The target is a DinB-like domain-containing protein from an Anaerolineaceae bacterium.

Target sequence: MIRPLTCYNEGNMGALAQFKKNALIADMVDTRAKILDAAITVPPPLRTEVFLGSWSLLDLLAHLAGWDDANRQAVEAVRAGQLPAFYEYAERDWHSFNTKLVAEYRLDDFDALVERVRSTQHRLVELLDAVPVEDFDRDYQVRFRKYKVTLSRLLRAEVKDEKEHLAQIRQITNLTR

Starting minibinder: MLKVKILKSKKAKDKDGKEYTVAKILVTDGDDSEIVVVIKDEKGNIVAAFNPDLLSSFDFDKVNSDSLDSVLKFYQR

Here is the predicted structure of the unmutated complex.
Amino acid sequence: MIRPLTCYNEGNMGALAQFKKNALIADMVDTRAKILDAAITVPPPLRTEVFLGSWSLLDLLAHLAGWDDANRQAVEAVRAGQLPAFYEYAERDWHSFNTKLVAEYRLDDFDALVERVRSTQHRLVELLDAVPVEDFDRDYQVRFRKYKVTLSRLLRAEVKDEKEHLAQIRQITNLTR
Amino acid sequence: MLKVKILKSKKAKDKDGKEYTVAKILVTDGDDSEIVVVIKDEKGNIVAAFNPDLLSSFDFDKVNSDSLDSVLKFYQR
Repeated sequence: MIRPLTCYNEGNMGALAQFKKNALIADMVDTRAKILDAAITVPPPLRTEVFLGSWSLLDLLAHLAGWDDANRQAVEAVRAGQLPAFYEYAERDWHSFNTKLVAEYRLDDFDALVERVRSTQHRLVELLDAVPVEDFDRDYQVRFRKYKVTLSRLLRAEVKDEKEHLAQIRQITNLTR
Repeated sequence: MLKVKILKSKKAKDKDGKEYTVAKILVTDGDDSEIVVVIKDEKGNIVAAFNPDLLSSFDFDKVNSDSLDSVLKFYQR
């Protein structure tokens, strides 16, 4: 320990926030790149086989693309002080919402679906790059079931979910070998 | 409003021998809190800050030149 008390002035706090934003976006981009690399290595016959509940790999990729757009809309809603629309489904069940996203974003052409997944993430990242650093942890007074909803909380949850999906995709080839 | 408490702090060197301060801090804002790992260079400038829950391969208690070098390269690209 260098000091029992560290001074974090306004300049240091601004740098901290900027590095935290950069780290969150870097984690998001890296995780998605790994997901797509893993997905592309799955042999074509296995890409349409169910491996995760009722989902094949194509369904999981459609789910990712749909959530990229859902999260873009959520960022805009939270910054406007509004509850993201997908929380309406959370009162009934998430399964309904995910089923709708998969149906909307699914493509049978695997390469086209991969490019859709790249495109939807690029649009989300472009939006996030443009969001001022101070808005990521700002409390816009948005609550879901008493829990604070901020941009950073939404995006951290997305990254954690995608890390789990990466592990699930990697198991496809391990289980069938 | 924003408060920072240092939970743990140590010195570590990258593969080139450059010394950094690696600190685990608690950042609080009202009733919210977050654990953040912050890395500072010899001049005290922040060069990385991240939530360790999102980087499961990073072990603060076992930081060494390899893990420090990997983290810096990942977040500085």

All structures and binding outcomes described here are computational predictions, not measurements.

## Step 1: Positions 25 and 36

The replacements Ile25→Leu and Val36→Ala alter binder strand residues that pack against target Tyr8 and Lys20, respectively. This binder is predicted to be a far weaker hit than the starting design, which remains the template, the best design so far. No reliable pose emerges. Both residues lose their β-branching, which may unsettle the sheet or its fit.

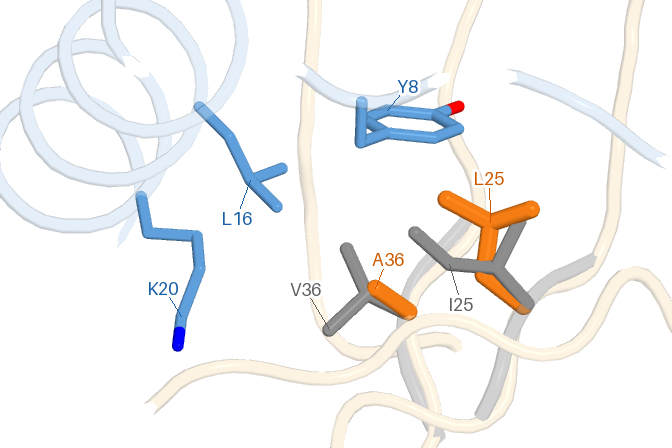
Ile25→Leu and Val36→Ala are overlaid on the template pose near target Tyr8, Leu16 and Lys20, with old side chains gray, new ones orange and target residues blue. Only one of the repeated predictions is pictured each time, with dashes for its possible hydrogen bonds; only those that persist from model to model count as bonds in the text.

## Step 2: Positions 23 and 74

Ala23→Glu changes a binder strand residue without steady target contact, and Phe74→His a helix residue lying against target Ala26 and Asp30. With both installed, the binder is expected to prove far superior, and it becomes the template. Glu23 hydrogen-bonds to target Tyr8, while His74 hydrogen-bonds to target Asp27 and still meets Asp30. Histidine plausibly suits this acidic patch better than a nonpolar ring, although either new bond could explain the gain.

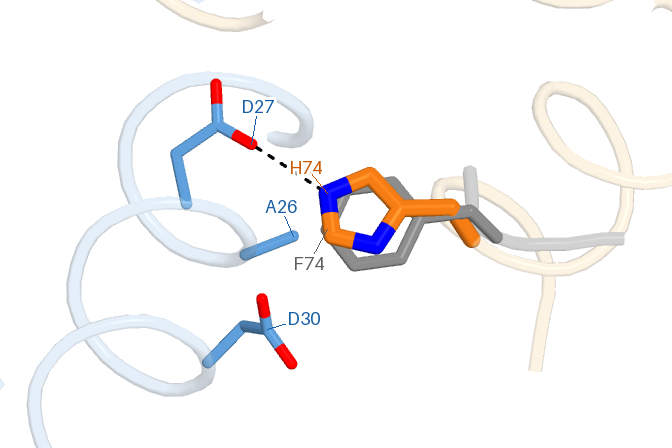
Phe74→His is shown with target Ala26, Asp27 and Asp30.

## Step 3: Positions 5, 38 and 51

This step combines Lys5→His, Val38→Ile and Asn51→Met. Binder Lys5 has no steady contact, Val38 grazes target Tyr8 and Leu16, and Asn51 grazes target Arg156. The predicted effect on binding is a large reduction. Ile38 packs against target Tyr8 and Met51 against target Leu24 and Arg156, but binder Ile25 loses Tyr8 and Leu16, and binder Leu54 loses Arg156. The added bulk may displace more useful contacts.

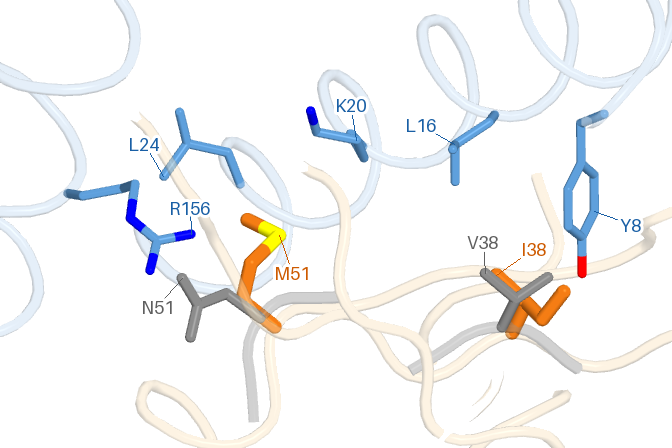
Asn51→Met and Val38→Ile are shown with target Tyr8, Leu16, Lys20, Leu24 and Arg156.

## Step 4: Positions 32, 40 and 48

Asp32→Glu, Lys40→Leu and Ala48→Thr all lie in the binder's sheet. Asp32 forms salt bridges with target Lys148 and Arg153, Lys40 rests on target Tyr8, and Ala48 brushes target Phe19. Next to the template, the variant is predicted to bind much worse. Glu32 keeps both bridges and Thr48 still only brushes Phe19, but Leu40 meets target Cys7 instead of Tyr8. Weaker packing is a possible cause, since binder Ile25 and Ala49 also lose hydrophobic contacts.

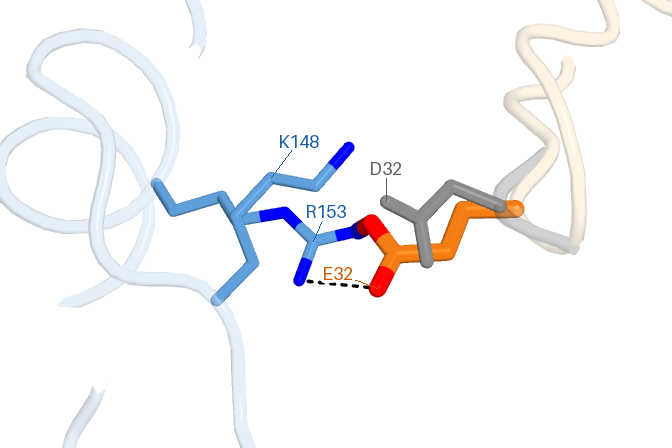
Asp32→Glu is shown with target Lys148 and Arg153.

## Step 5: Positions 25, 32 and 34

The replacements are Ile25→Gln, Asp32→Gln and Glu34→Leu. Binder Ile25 contacts target Tyr8 and Leu16, Asp32 pairs with target Lys148 and Arg153, and Glu34 pairs with target Lys20 and Arg156, close to the like-charged Asp137. The modelled binder is a far weaker hit and has no dependable pose. Removing both acids from a basic surface probably costs electrostatic attraction, while glutamine may suit the nonpolar site poorly.

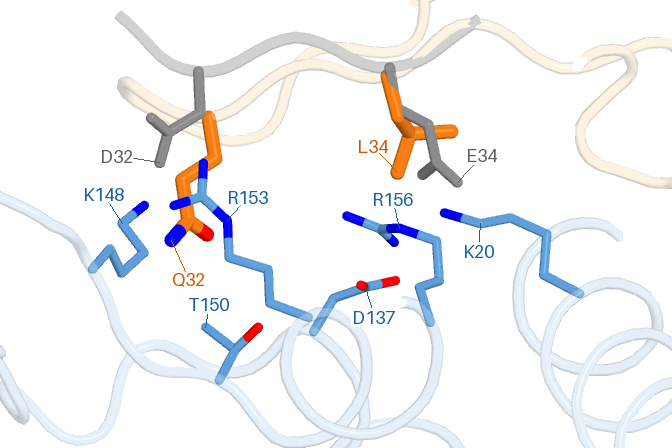
Glu34→Leu and Asp32→Gln are overlaid on the template pose near target Lys20, Lys148, Arg153 and Arg156.

## Step 6: Positions 23, 74 and 77

Glu23→Tyr and His74→Asn replace the binder's hydrogen-bond partners for target Tyr8 and Asp27, and Arg77→Thr changes a terminal residue without steady contact. With these installed, the binder is expected to prove far inferior. It cannot be placed with confidence. Both new residues at 23 and 74 can form hydrogen bonds, so reach and geometry may matter beyond polarity.

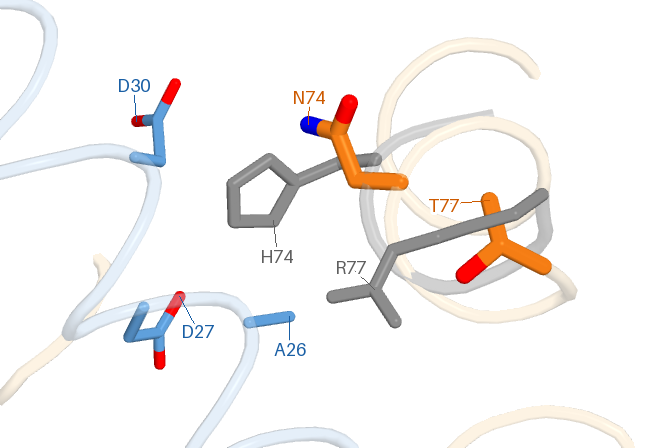
His74→Asn and Arg77→Thr are overlaid on the template pose near target Ala26, Asp27 and Asp30.

## Step 7: Positions 36, 50 and 77

Val36→Tyr is joined by Phe50→Val and Arg77→His. Binder Val36 packs against target Lys20, Phe50 skims target Ala23, and Arg77 has no steady partner. The computed effect on binding is a reduction. Tyr36 adds a hydrogen bond to Lys20, but the pose shifts, and the binder loses the salt bridge from its Asp32 to target Lys148 and the contact of its Ile46 with target Leu16. The ring may be too large for the original arrangement.

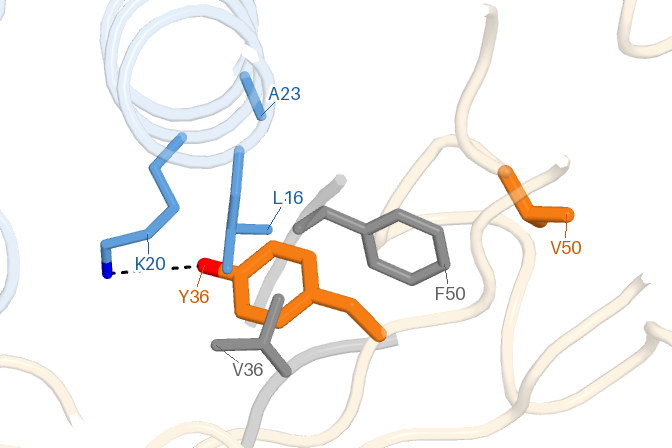
Val36→Tyr and Phe50→Val are shown with target Leu16, Lys20 and Ala23.

## Step 8: Positions 23 and 77

Glu23→Lys reverses the charge of the binder residue bonded to target Tyr8, and Arg77→Trp makes the unengaged terminus aromatic. The variant is predicted to bind far worse than the template. No credible pose is found. Lysine cannot accept a hydrogen bond as glutamate does, which may explain the loss, though tryptophan could contribute.

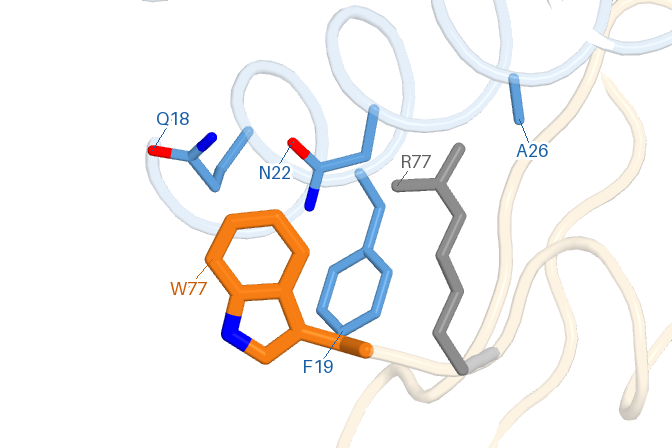
Arg77→Trp is overlaid on the template pose near target Gln18, Phe19, Asn22 and Ala26.

## Step 9: Position 40

Lys40→Phe alone changes a binder strand residue resting on target Tyr8. This binder is predicted to be a stronger hit and becomes the template. Phe40 keeps the Tyr8 contact, while binder Ile46 gains target Asn12 and binder Ile25 loses target Leu16. A rigid aromatic ring probably complements tyrosine better than a flexible, charged chain. The leucine of step 4 did not hold this contact.

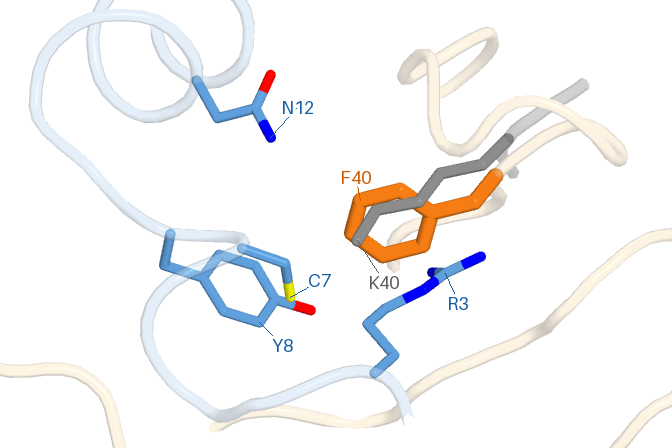
Lys40→Phe is shown with target Arg3, Cys7, Tyr8 and Asn12.

## Step 10: Positions 12 and 71

Ala12→Val, in the binder's first strand, and Val71→Ala, in its helix, affect residues without steady target contact. With both installed, the binder is expected to prove inferior. Neither new residue engages the target, so the contacts offer no explanation. An effect on the binder's own fold is possible.

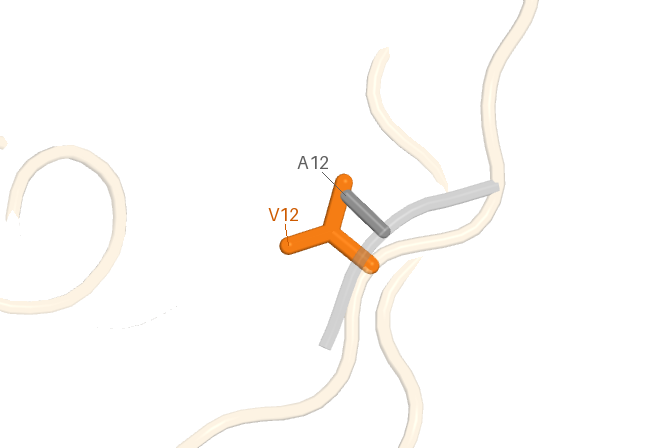
Ala12→Val is shown, with no target residue close enough to draw.

## Step 11: Positions 32 and 46

Asp32→Thr removes the binder acid facing target Lys148 and Arg153, and Ile46→Leu reshapes a loop residue touching target Asn12, Ala15, Leu16 and Phe19. The predicted effect is a large reduction in binding. Thr32 touches Arg153 but forms no salt bridge, and Leu46 gives up only Asn12. Lost charge pairing seems the likelier cause, although neither replacement is tested alone.

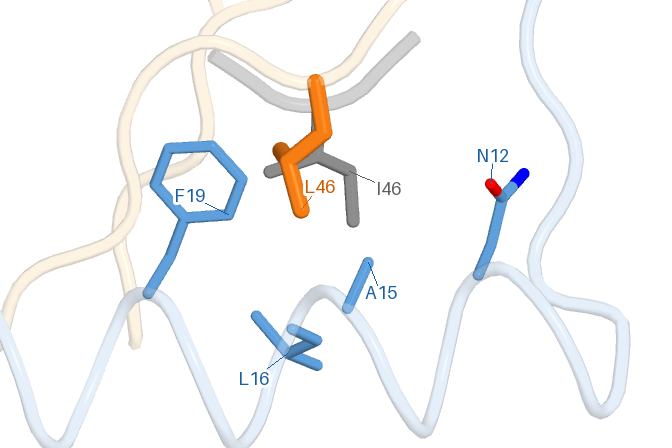
Ile46→Leu is shown with target Asn12, Ala15, Leu16 and Phe19.

## Step 12: Positions 48, 55 and 63

This step combines Ala48→Gln, Leu55→Asn and Val63→Leu. Binder Ala48 only brushes target Phe19, and the two loop residues have no steady contact. The variant is predicted to bind better than the template, and all three replacements are carried forward. Gln48 packs against Phe19 as binder Ala49 loses it, Asn55 lightly meets target Asp27 and Lys163, and binder Leu54 gains Asp27. Glutamine's reach and a polar residue beside charged ones may both help, but their contributions cannot be separated.

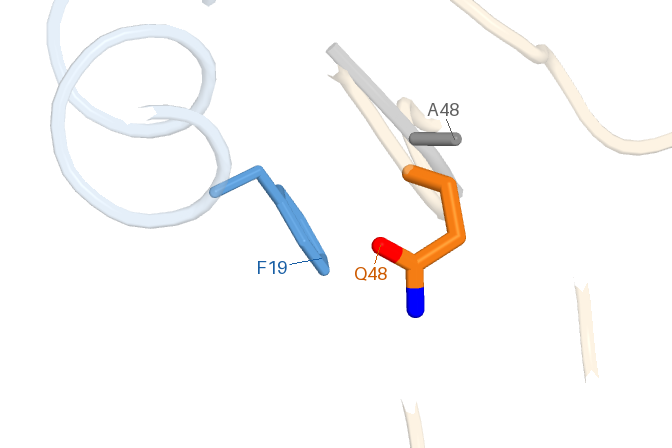
Ala48→Gln is shown with target Phe19.

## Step 13: Positions 6, 28 and 57

Ile6→Val shortens a binder residue lying against target Tyr8, while Thr28→Ser and Ser57→Lys alter residues with no steady partner. The binder is predicted to be a comparable hit, and the template stays. Val6 now only grazes Tyr8, and Lys57 approaches the like-charged target Lys34. New salt bridges, from binder Asp31 to target Lys148 and binder Asp32 to target Arg156, may offset these drawbacks.

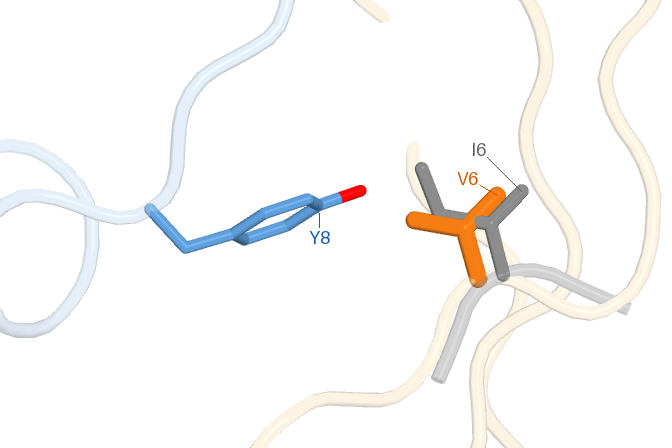
Ile6→Val is shown with target Tyr8.

## Step 14: Position 51

Asn51→Asp puts a charge on a binder loop residue in slight contact with target Asp27 and Arg156. With it installed, the binder is expected to prove equivalent, so it is not retained. Asp51 forms a salt bridge with Arg156, while binder Glu34 stops packing against that residue. An arginine that already has an acidic partner may gain little from another.

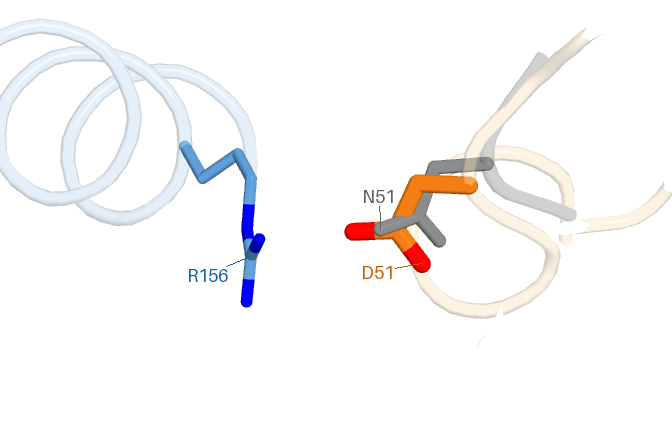
Asn51→Asp is shown with target Arg156.

## Step 15: Position 49

Ala49→Val enlarges a binder strand residue that lightly touches target Leu16, Phe19, Lys20 and Ala23. The modelled effect on binding is a reduction. Val49 packs against the first three, but binder Val36, Leu54 and Tyr75 lose contact with target Lys20, Asp27 and Ala26, respectively. The extra methyl groups may act as a wedge, loosening the surrounding interface.

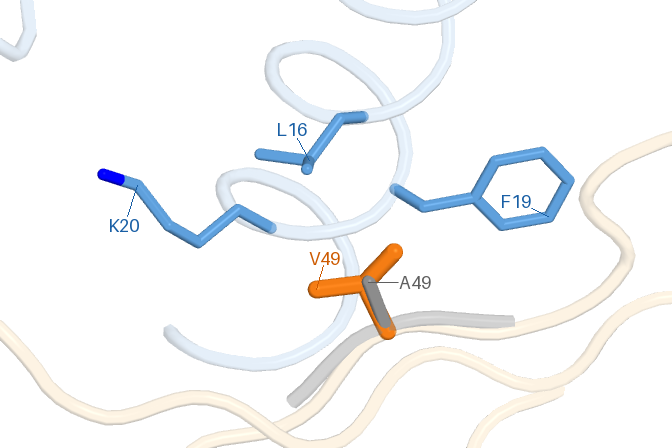
Ala49→Val is shown with target Leu16, Phe19 and Lys20.

## Step 16: Positions 25, 44 and 75

The replacements are Ile25→Phe, Gly44→Glu and Tyr75→Ala. Binder Ile25 contacts target Tyr8, Gly44 skims target Asn12, and Tyr75 covers target Ala23, Ala26 and Asp27, hydrogen-bonding to the last. The variant is predicted to bind far worse than the template. Its placement is unresolved. Alanine can supply neither the ring nor the hydroxyl of tyrosine, and added bulk at the other two sites may compound the loss.

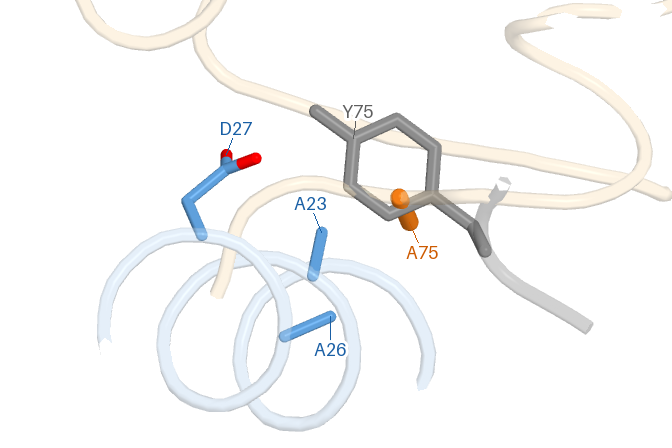
Tyr75→Ala is overlaid on the template pose near target Ala23, Ala26 and Asp27.

## Step 17: Positions 4 and 59

Val4→Ile lengthens a binder strand residue packed against target Tyr8 and Met13, and Asp59→Ser changes a loop residue without steady contact. The binder is predicted to be a far weaker hit. No trustworthy pose is available to explain this. Position 4 may lack spare room, or Asp59 may support its loop.

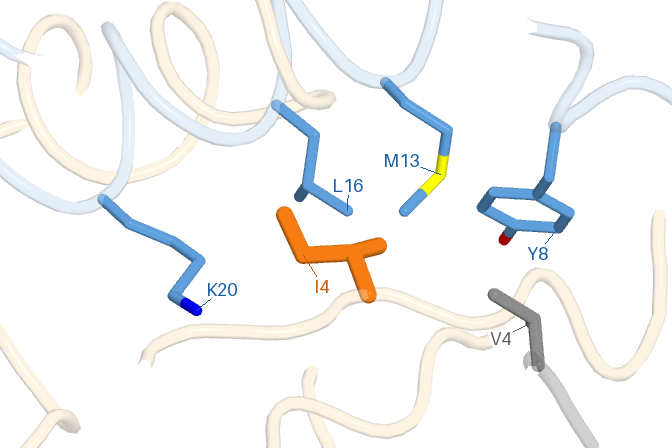
Val4→Ile is overlaid on the template pose near target Tyr8, Met13, Leu16 and Lys20.

## Step 18: Positions 2 and 50

Leu2→Glu and Phe50→Leu change binder residues that rest on target Met13 and skim target Ala23, respectively. With both installed, the binder is expected to prove inferior. Glu2 still meets Met13 but lies near target Asp137, and binder Gln48 loses its packing on target Phe19. Charge repulsion is a plausible cause, although the other variant lacking Phe50, in step 7, also has lower predicted binding.

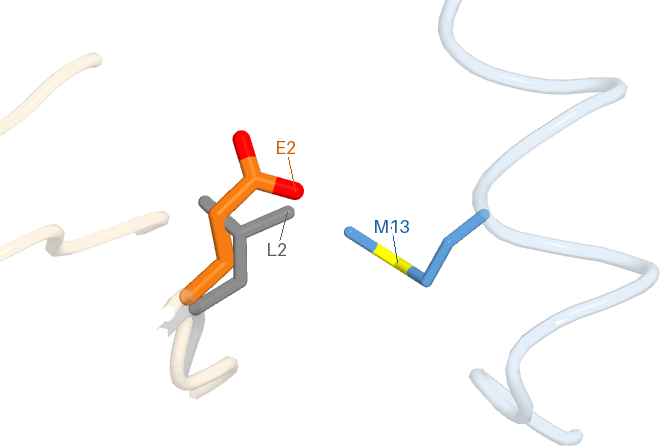
Leu2→Glu is shown with target Met13.

## What the predictions favor

The best design is the template from step 12, carrying Ala23→Glu, Lys40→Phe, Ala48→Gln, Leu55→Asn, Val63→Leu and Phe74→His. It is predicted to bind far better than the starting design, with a confidently modelled interface.

Final sequence: MLKVKILKSKKAKDKDGKEYTVEKILVTDGDDSEIVVVIFDEKGNIVQAFNPDLNSSFDFDKLNSDSLDSVLKHYQR

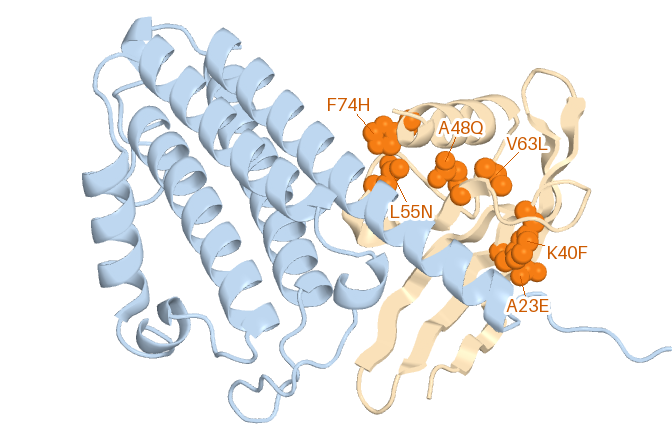
The final complex shows the target in pale blue and the binder in pale orange, with side chains that differ from the start as orange spheres.

Around target Tyr8 and Met13, the predictions favor nonpolar packing from binder Leu2, Val4, Ile6, Ile25, Val38 and Phe40, with a hydrogen bond from Glu23. The aromatic ring at position 40 is the only gain traced to a single replacement. Along target Leu16, Phe19 and Lys20, they favor the close fit of binder Val36, Ile46 and Gln48, with position 49 kept small.

The target's basic patch is best met by acids, with binder Asp32 facing Arg153 and Glu34 facing Lys20 and Arg156. Nearby, binder Leu54 packs against target Arg156, Val159 and Lys160, and its backbone hydrogen-bonds to Lys163. Target Asp27 is matched by rings that can hydrogen-bond, binder His74 and Tyr75.

The predictions argue against neutralizing the binder's acids at 23, 32 and 34, replacing its Ile25 or Tyr75, enlarging its residues at 4, 36 or 49, and placing an acid at position 2. Most of these cautions rest on combined replacements and remain tentative. Added contacts offer little predicted benefit when they displace existing ones.